# Nanobody variants against an Asticcacaulis plasmid stabilization system protein

Target, a plasmid stabilization system protein from Asticcacaulis: MAEYLFEFTPVARREVIEASRWYASKNPRLGRRFNQQVTDVLADICRSPFRNAEVQSGLRRARLADFPYHLYYRLEDRTLYVAAVLHTRRNPSAWKKRE

Starting nanobody, numbered sequentially along the chain: QVQLVESGGALVQPGGSLRLSCAASGFTVSDALMRWYRQAPGKEREWVAYIYSSGGRTSYEDSVKGRFTISRDDARNTVYLQMNSLKPEDTAVYYCAKLELDEDFTLKISWGQGTQVTVSS

In silico complex, binder last:
Amino acid sequence: MAEYLFEFTPVARREVIEASRWYASKNPRLGRRFNQQVTDVLADICRSPFRNAEVQSGLRRARLADFPYHLYYRLEDRTLYVAAVLHTRRNPSAWKKRE
Amino acid sequence: QVQLVESGGALVQPGGSLRLSCAASGFTVSDALMRWYRQAPGKEREWVAYIYSSGGRTSYEDSVKGRFTISRDDARNTVYLQMNSLKPEDTAVYYCAKLELDEDFTLKISWGQGTQVTVSS
Repeated sequence: MAEYLFEFTPVARREVIEASRWYASKNPRLGRRFNQQVTDVLADICRSPFRNAEVQSGLRRARLADFPYHLYYRLEDRTLYVAAVLHTRRNPSAWKKRE
Repeated sequence: QVQLVESGGALVQPGGSLRLSCAASGFTVSDALMRWYRQAPGKEREWVAYIYSSGGRTSYEDSVKGRFTISRDDARNTVYLQMNSLKPEDTAVYYCAKLELDEDFTLKISWGQGTQVTVSS
């Protein structure tokens, strides 16, 4: 079974880079662990994109195991679009108004 | 410098077993998403098994589930693929791979050179 391709939207890419840099500023190893957990989650959802329930129509949420971040994504054809990467305290409704 | 070296490929009869090894250097295997892929003649390279960076969780392609086991030895910085109940359709070059996101969060795959597995009467 072929995996989905993935892409970050420009906003989500900025968000994940900012989070990664923040953790690296505390400890370079922590930044690397954050990046690898993002990689793990992307691999998971590209294999089984429907395993996570929708949080609203067409938008699904995955969480990092050891970091307080959610990864929000949409599916279009065979591509998974990461729409937001937000701290768990953040409300995904706010990022939609920014797009 | 990331380096991955596969070994253990051989000619075996159907029903046989092999263990493949992937010795890694330049990074710690327990900090990375490690995969085995395979490529049969005339076919596209396809994933076989994953071992995830956190918790050592594993996942398998359906056709190998229950027959193949991915594992790692953190002390030897090595990933293994135990292959049991081998079938002719498992004949392929097997590749170890490290998957990571670079600083721009673009997927980067580091490949080994591969090891040939042949299952034939």

All structures and binding outcomes here are computed predictions, with no measurements behind them.

## CDR2 at target Asp40

S53K replaces binder Ser53, which hydrogen-bonds to target Asp40 through both backbone and side chain. Relative to the starting design, the mutation sharply lowers predicted affinity. The variant cannot be placed reliably on the target, so its contacts are unknown. Lysine might seem a good partner for aspartate, but this site probably needs a short hydrogen-bonding side chain. The starting design remains the parent sequence, meaning the best design so far, from which each variant is made.

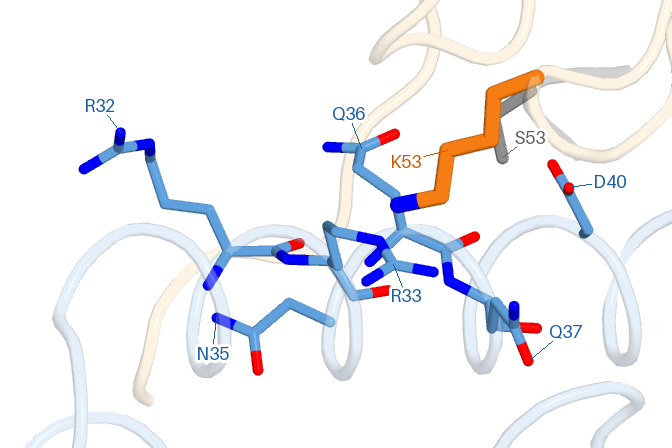
S53K laid onto the parent's pose, with the old side chain in gray, the new one in orange, and target Arg32, Arg33, Asn35, Gln36, Gln37 and Asp40 in blue. Dashes in these pictures mark polar contacts in a single prediction; the text follows the consensus of the predictions, so the two can differ.

## CDR3 between target Arg13 and Thr39

T106D changes binder Thr106, which only grazes target Arg13. Once it is in the sequence, affinity is predicted to be higher. Asp106 forms a salt bridge with Arg13, and binder Ser53 now also rests against target Gln36. The gain likely comes from giving a positively charged target residue an acidic partner. T106D joins the parent sequence.

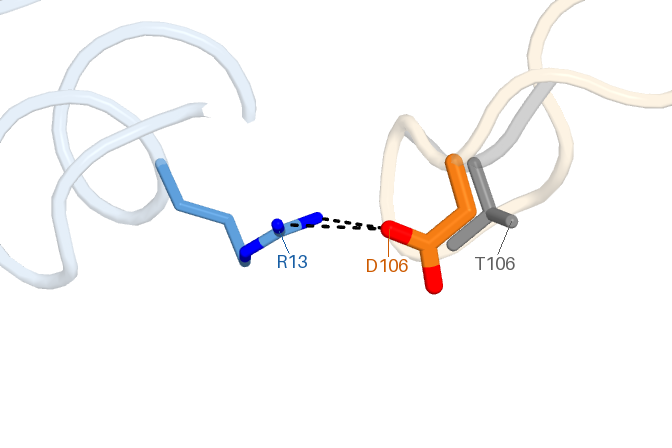
T106D beside target Arg13.

D104L replaces binder Asp104, which makes a backbone hydrogen bond to target Arg13. Modelled binding strength seems about level with the parent sequence. Leu104 only brushes Arg13, and other contacts shift: binder Asp31 gains a salt bridge to target Arg29, binder Leu101 trades packing on target Val38 and Thr39 for Phe8 and a backbone hydrogen bond to Thr39, and binder Phe105 leaves target Ser20. These gains and losses may cancel. Asp104 stays.

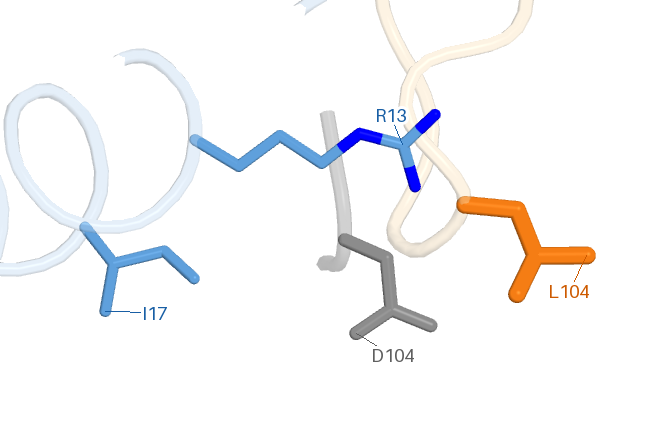
D104L with target Arg13 and Ile17.

L101T alters binder Leu101, which nestles among target Phe6, Val38, Thr39 and Leu42. Against the parent sequence, it lowers computed affinity. Thr101 touches and hydrogen-bonds to Thr39 but loses the rest of the patch, and binder Leu33 comes away from Thr39. A hydrogen bond apparently cannot repay the lost hydrophobic packing, and Leu101 is kept.

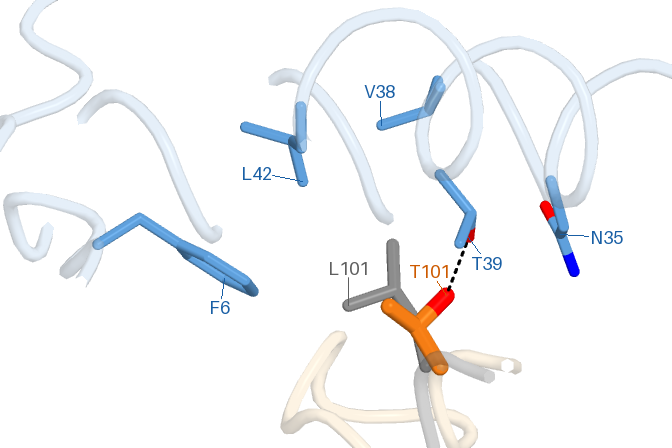
L101T among target Phe6, Asn35, Val38, Thr39 and Leu42.

## Along the target helix from Gln36 to Arg47

D31G, Y52R and L99T come together. In the binder, Asp31 of CDR1 skims target Gln36, Leu99 of CDR3 skims Gln36 and Thr39, and Tyr52 of CDR2 lies against Asp40 and Asp44, hydrogen-bonding to the latter. With all three in place, affinity is expected to be higher.

Arg52 keeps the Asp40 packing and forms a salt bridge with Asp44, Gly31 and Thr99 remain marginal, and binder Tyr37 gains a hydrogen bond to target Glu3. A more positive binder may suit this acidic stretch, but no single mutation can be credited. All three enter the parent sequence.

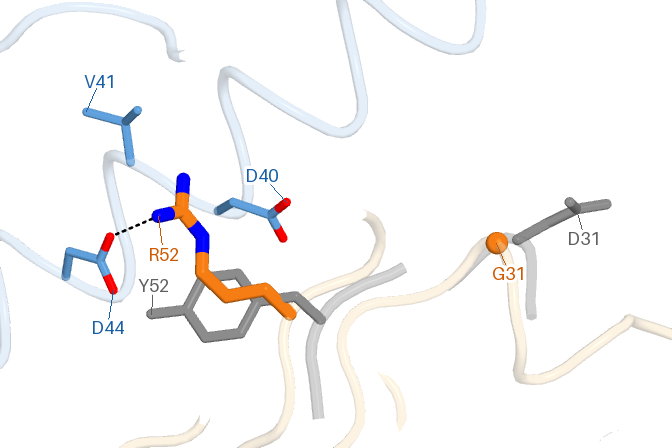
Y52R and D31G, with target Asp40, Val41 and Asp44.

Y50W enlarges binder Tyr50 in CDR2, which at this stage rests on target Ala43 and hydrogen-bonds to Asp44. Predicted binding looks far weaker than for the parent sequence. No dependable complex emerges. The indole may be too bulky, and it lacks tyrosine's hydroxyl. The variant is dropped.

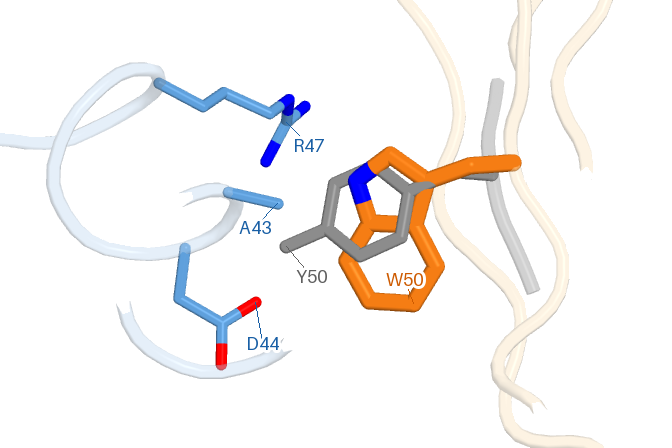
Y50W near target Ala43, Asp44 and Arg47.

Y50N puts a small polar residue in place of the same tyrosine, with its contacts to target Ala43 and Asp44. With the parent sequence as the baseline, it greatly lowers predicted affinity. Again the binding geometry is uncertain. Since both a larger and a smaller side chain do poorly, the site probably depends on tyrosine's particular shape and reach. Tyr50 stays.

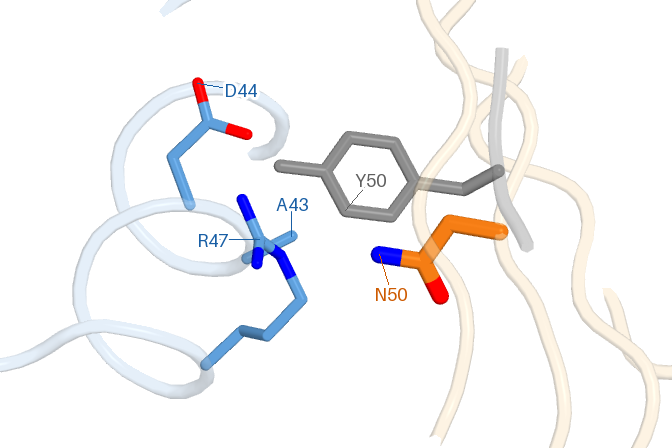
Y50N near target Ala43, Asp44 and Arg47.

L33Q, R57Y and D106T change one residue in each binder CDR. Leu33 leans on target Thr39, Arg57 has no lasting target contact, and Asp106 pairs with target Arg13. Once these mutations are in, computed affinity is much lower.

Gln33 still touches Thr39 and hydrogen-bonds to its backbone and to target Asp40, while Tyr57 finds no steady partner and Thr106 gives up the salt bridge. Binder Tyr37 and Tyr50 lose hydrogen bonds, and binder Ser53 swaps its backbone bond to Asp40 for a bond to target Gln36. Undoing T106D plausibly explains part of the drop, though the effects are not separated. None is kept.

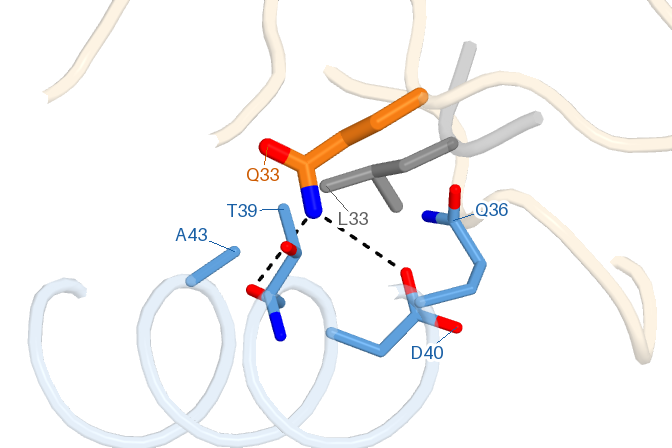
L33Q with target Gln36, Thr39, Asp40 and Ala43.

L101H returns to the binder leucine that covers target Phe6, Val38, Thr39 and Leu42. Modelled binding seems far weaker than for the parent sequence. Like threonine, histidine touches and hydrogen-bonds to Thr39 but leaves the nonpolar residues behind. Binder Tyr37 and Ser53 also lose contact with target Glu3 and Gln36, respectively. Both substitutions suggest that this patch needs a hydrophobic partner, and Leu101 remains.

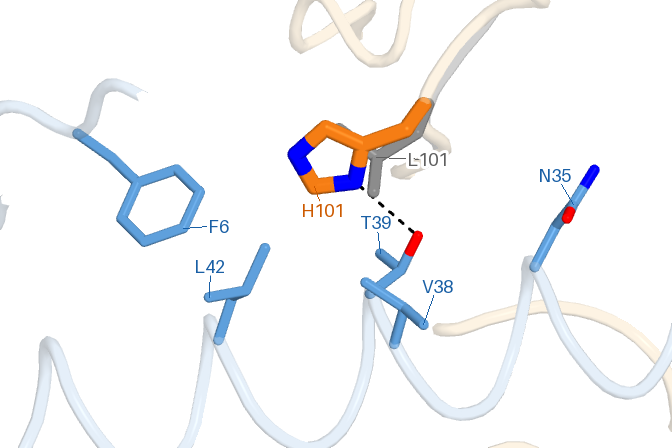
L101H among target Phe6, Asn35, Val38, Thr39 and Leu42.

## The tips of CDR2 and CDR3

S54T adds a methyl group to binder Ser54, which makes only glancing contact with target Gln37 and Asp40. It keeps predicted affinity near the parent's baseline. Thr54 forms backbone and side-chain hydrogen bonds to Asp40, which perhaps do little more than replace bonds to water. The parent sequence retains Ser54.

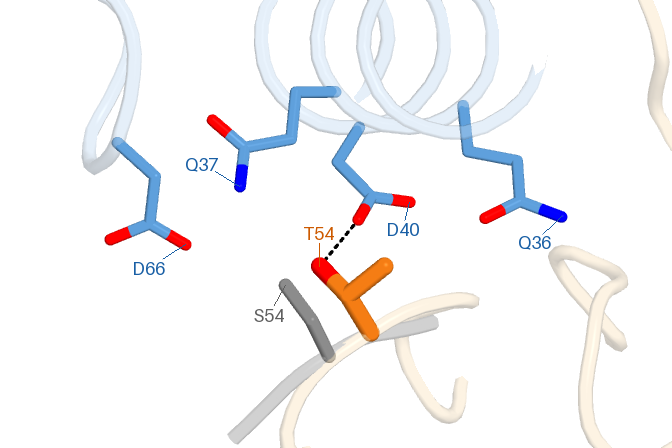
S54T with target Gln36, Gln37, Asp40 and Asp66.

D104W places a large aromatic residue at binder Asp104, whose link to target Arg13 is a backbone hydrogen bond. With it in the sequence, expected affinity is essentially unchanged. Trp104 preserves that bond, while binder Tyr37 loses its bond to target Glu3. Together with D104L, this suggests that the side chain here matters little. The mutation is not carried forward.

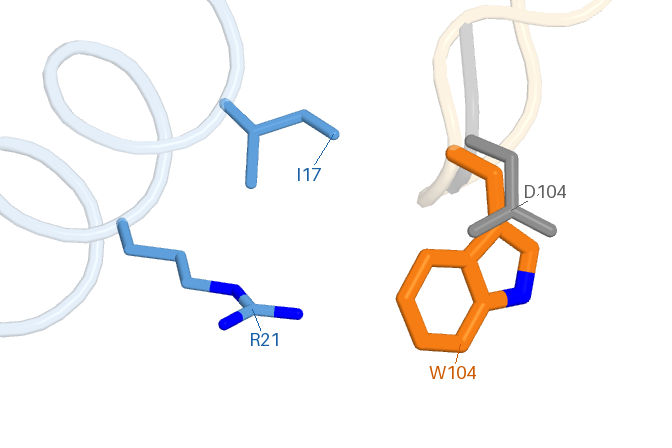
D104W with target Ile17 and Arg21.

G31K, S54K and F105V form the next variant. Binder Gly31 lightly touches target Gln36, and binder Ser54 does the same at Gln37 and Asp40, whereas binder Phe105 sits among target Phe8, Val16, Ile17, Ser20, Asn35 and Val38. Computed binding appears much weaker than for the parent sequence.

Val105 contacts target Phe8, Arg13, Val16 and Ile17 but no longer reaches Ser20, Asn35 or Val38, and binder Leu101 loses target Phe6. Lys54 gains a salt bridge to target Asp66, yet lies near target Arg33, just as Lys31 lies near Arg29. Lost packing and charge repulsion could both contribute. All three mutations are set aside.

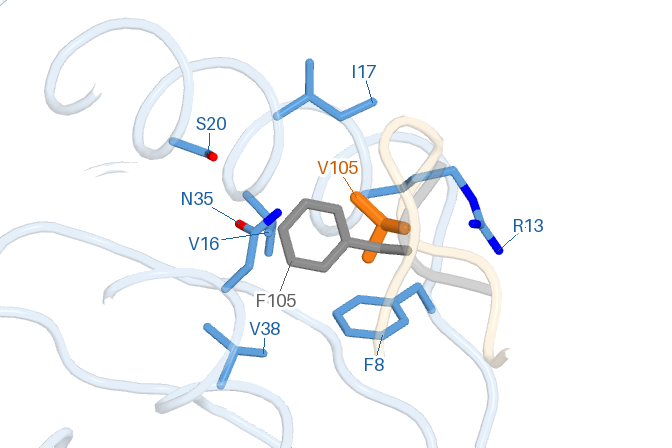
F105V among target Phe8, Arg13, Val16, Ile17, Ser20, Asn35 and Val38.

## The target's aspartate pair and neighboring nonpolar surface

R52H changes binder Arg52, which lies against target Asp40 and forms a salt bridge with Asp44. Compared with the parent sequence, it raises predicted affinity. His52 packs against both aspartates and hydrogen-bonds to Asp44, and binder Tyr50 gains a bond to the Asp44 backbone. Binder Lys65 is no longer close to the like-charged target Arg47, although binder Tyr37 loses its bond to target Glu3. A compact polar ring may fit well enough to outweigh the salt bridge. R52H joins the parent sequence.

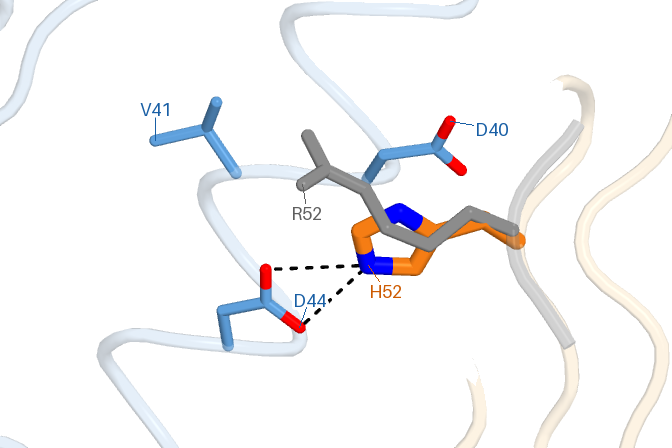
R52H with target Asp40, Val41 and Asp44.

L33V, F105W and L107F resize three hydrophobic binder residues. Leu33 rests on target Thr39, Leu107 on target Phe6, and Phe105 in the target pocket around Phe8, Val16, Ile17 and Val38. Once they are introduced, modelled affinity is far lower.

The new residues keep their predecessors' partners, Val33 adds target Ala43, and CDR2 gains contacts, while binder Leu101 loses target Val38. The contacts do not explain so large a drop, though crowding by the bigger rings is possible. The parent sequence is unchanged.

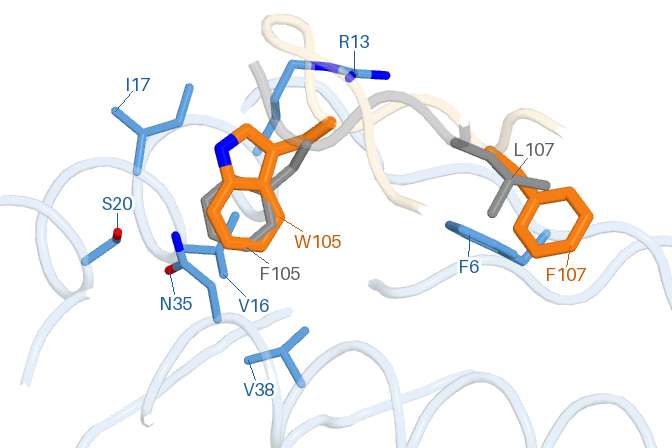
F105W and L107F with target Phe6, Arg13, Val16, Ile17, Ser20, Asn35 and Val38.

L33F alone replaces the binder leucine that leans on target Thr39. Predicted binding seems much weaker than for the parent sequence. There is no trustworthy pose to inspect, but a rigid aromatic ring may not fit so close to the target helix. Leu33 is retained.

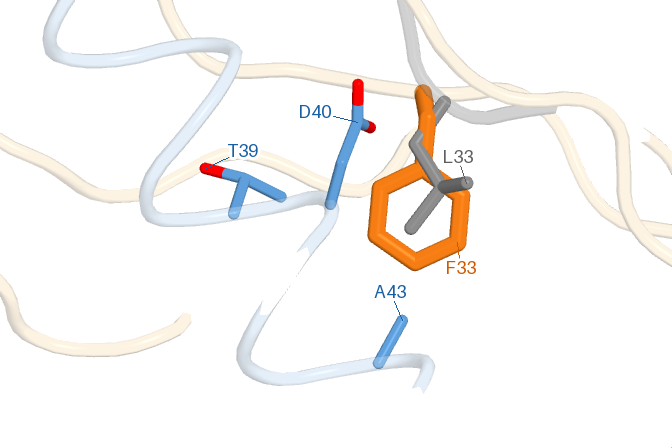
L33F near target Thr39, Asp40 and Ala43.

H52K replaces binder His52, which contacts target Asp40 and Asp44 and hydrogen-bonds to the latter. Taking the parent sequence as the baseline, it steeply lowers computed affinity. Lys52 touches both aspartates and forms a salt bridge with Asp44, but binder Tyr50 loses its bond to the Asp44 backbone. With histidine ahead of both arginine and lysine, shape and hydrogen-bond geometry appear to matter more here than positive charge. His52 stays.

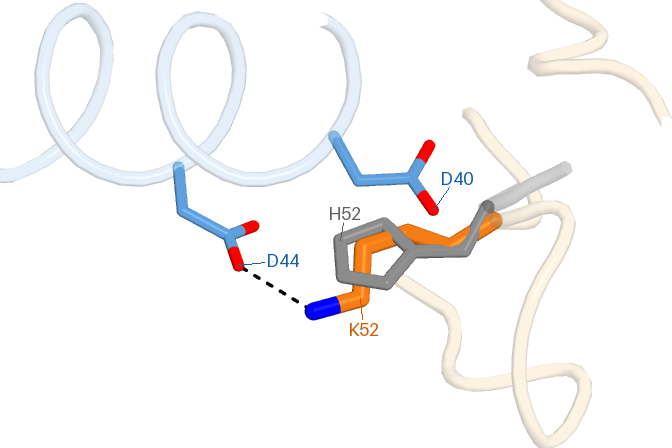
H52K with target Asp40 and Asp44.

## The whole interface

The best design overall carries D31G, Y52H, L99T and T106D, and is predicted to bind far more strongly than the starting nanobody.

Final sequence: QVQLVESGGALVQPGGSLRLSCAASGFTVSGALMRWYRQAPGKEREWVAYIHSSGGRTSYEDSVKGRFTISRDDARNTVYLQMNSLKPEDTAVYYCAKTELDEDFDLKISWGQGTQVTVSS

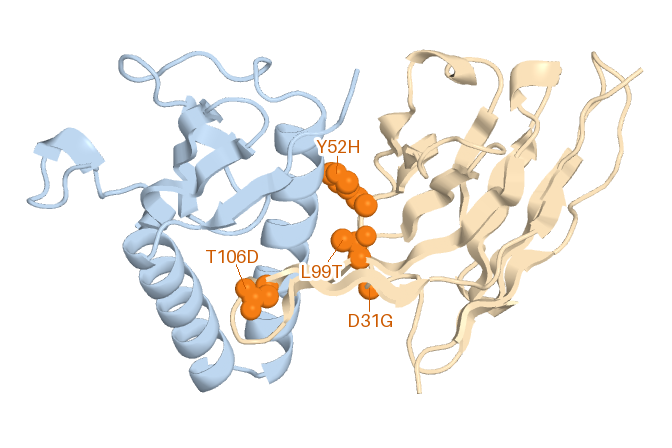
The final complex, with the target in pale blue, the binder in pale orange, and side chains that differ from the start as orange spheres.

In CDR3, the predictions favor a hydrophobic core: leucine at 101 against target Phe6, Val38, Thr39 and Leu42, phenylalanine at 105 between the target helices, and leucine at 107 on target Phe6. Support for the last two is less direct, since they change only alongside other mutations. Beside this core, aspartate at binder position 106 is favored as a partner for target Arg13.

Along the target's acidic helix, the predictions favor closely fitting hydrogen-bonding residues, namely binder Tyr50, His52 and Ser53, with binder Leu33 resting on target Thr39. The confidently modelled final complex also pairs binder Arg35 with target Glu3 and binder Asp62 with target Arg47, while binder Trp47 packs against both of those target residues. These three binder positions are untested.

Binder position 104 tolerates very different side chains, and 54 accepts threonine. The predictions argue against polar replacements at 101, phenylalanine at 33, tryptophan or asparagine at 50, and lysine at 52 or 53, despite the nearby target aspartates.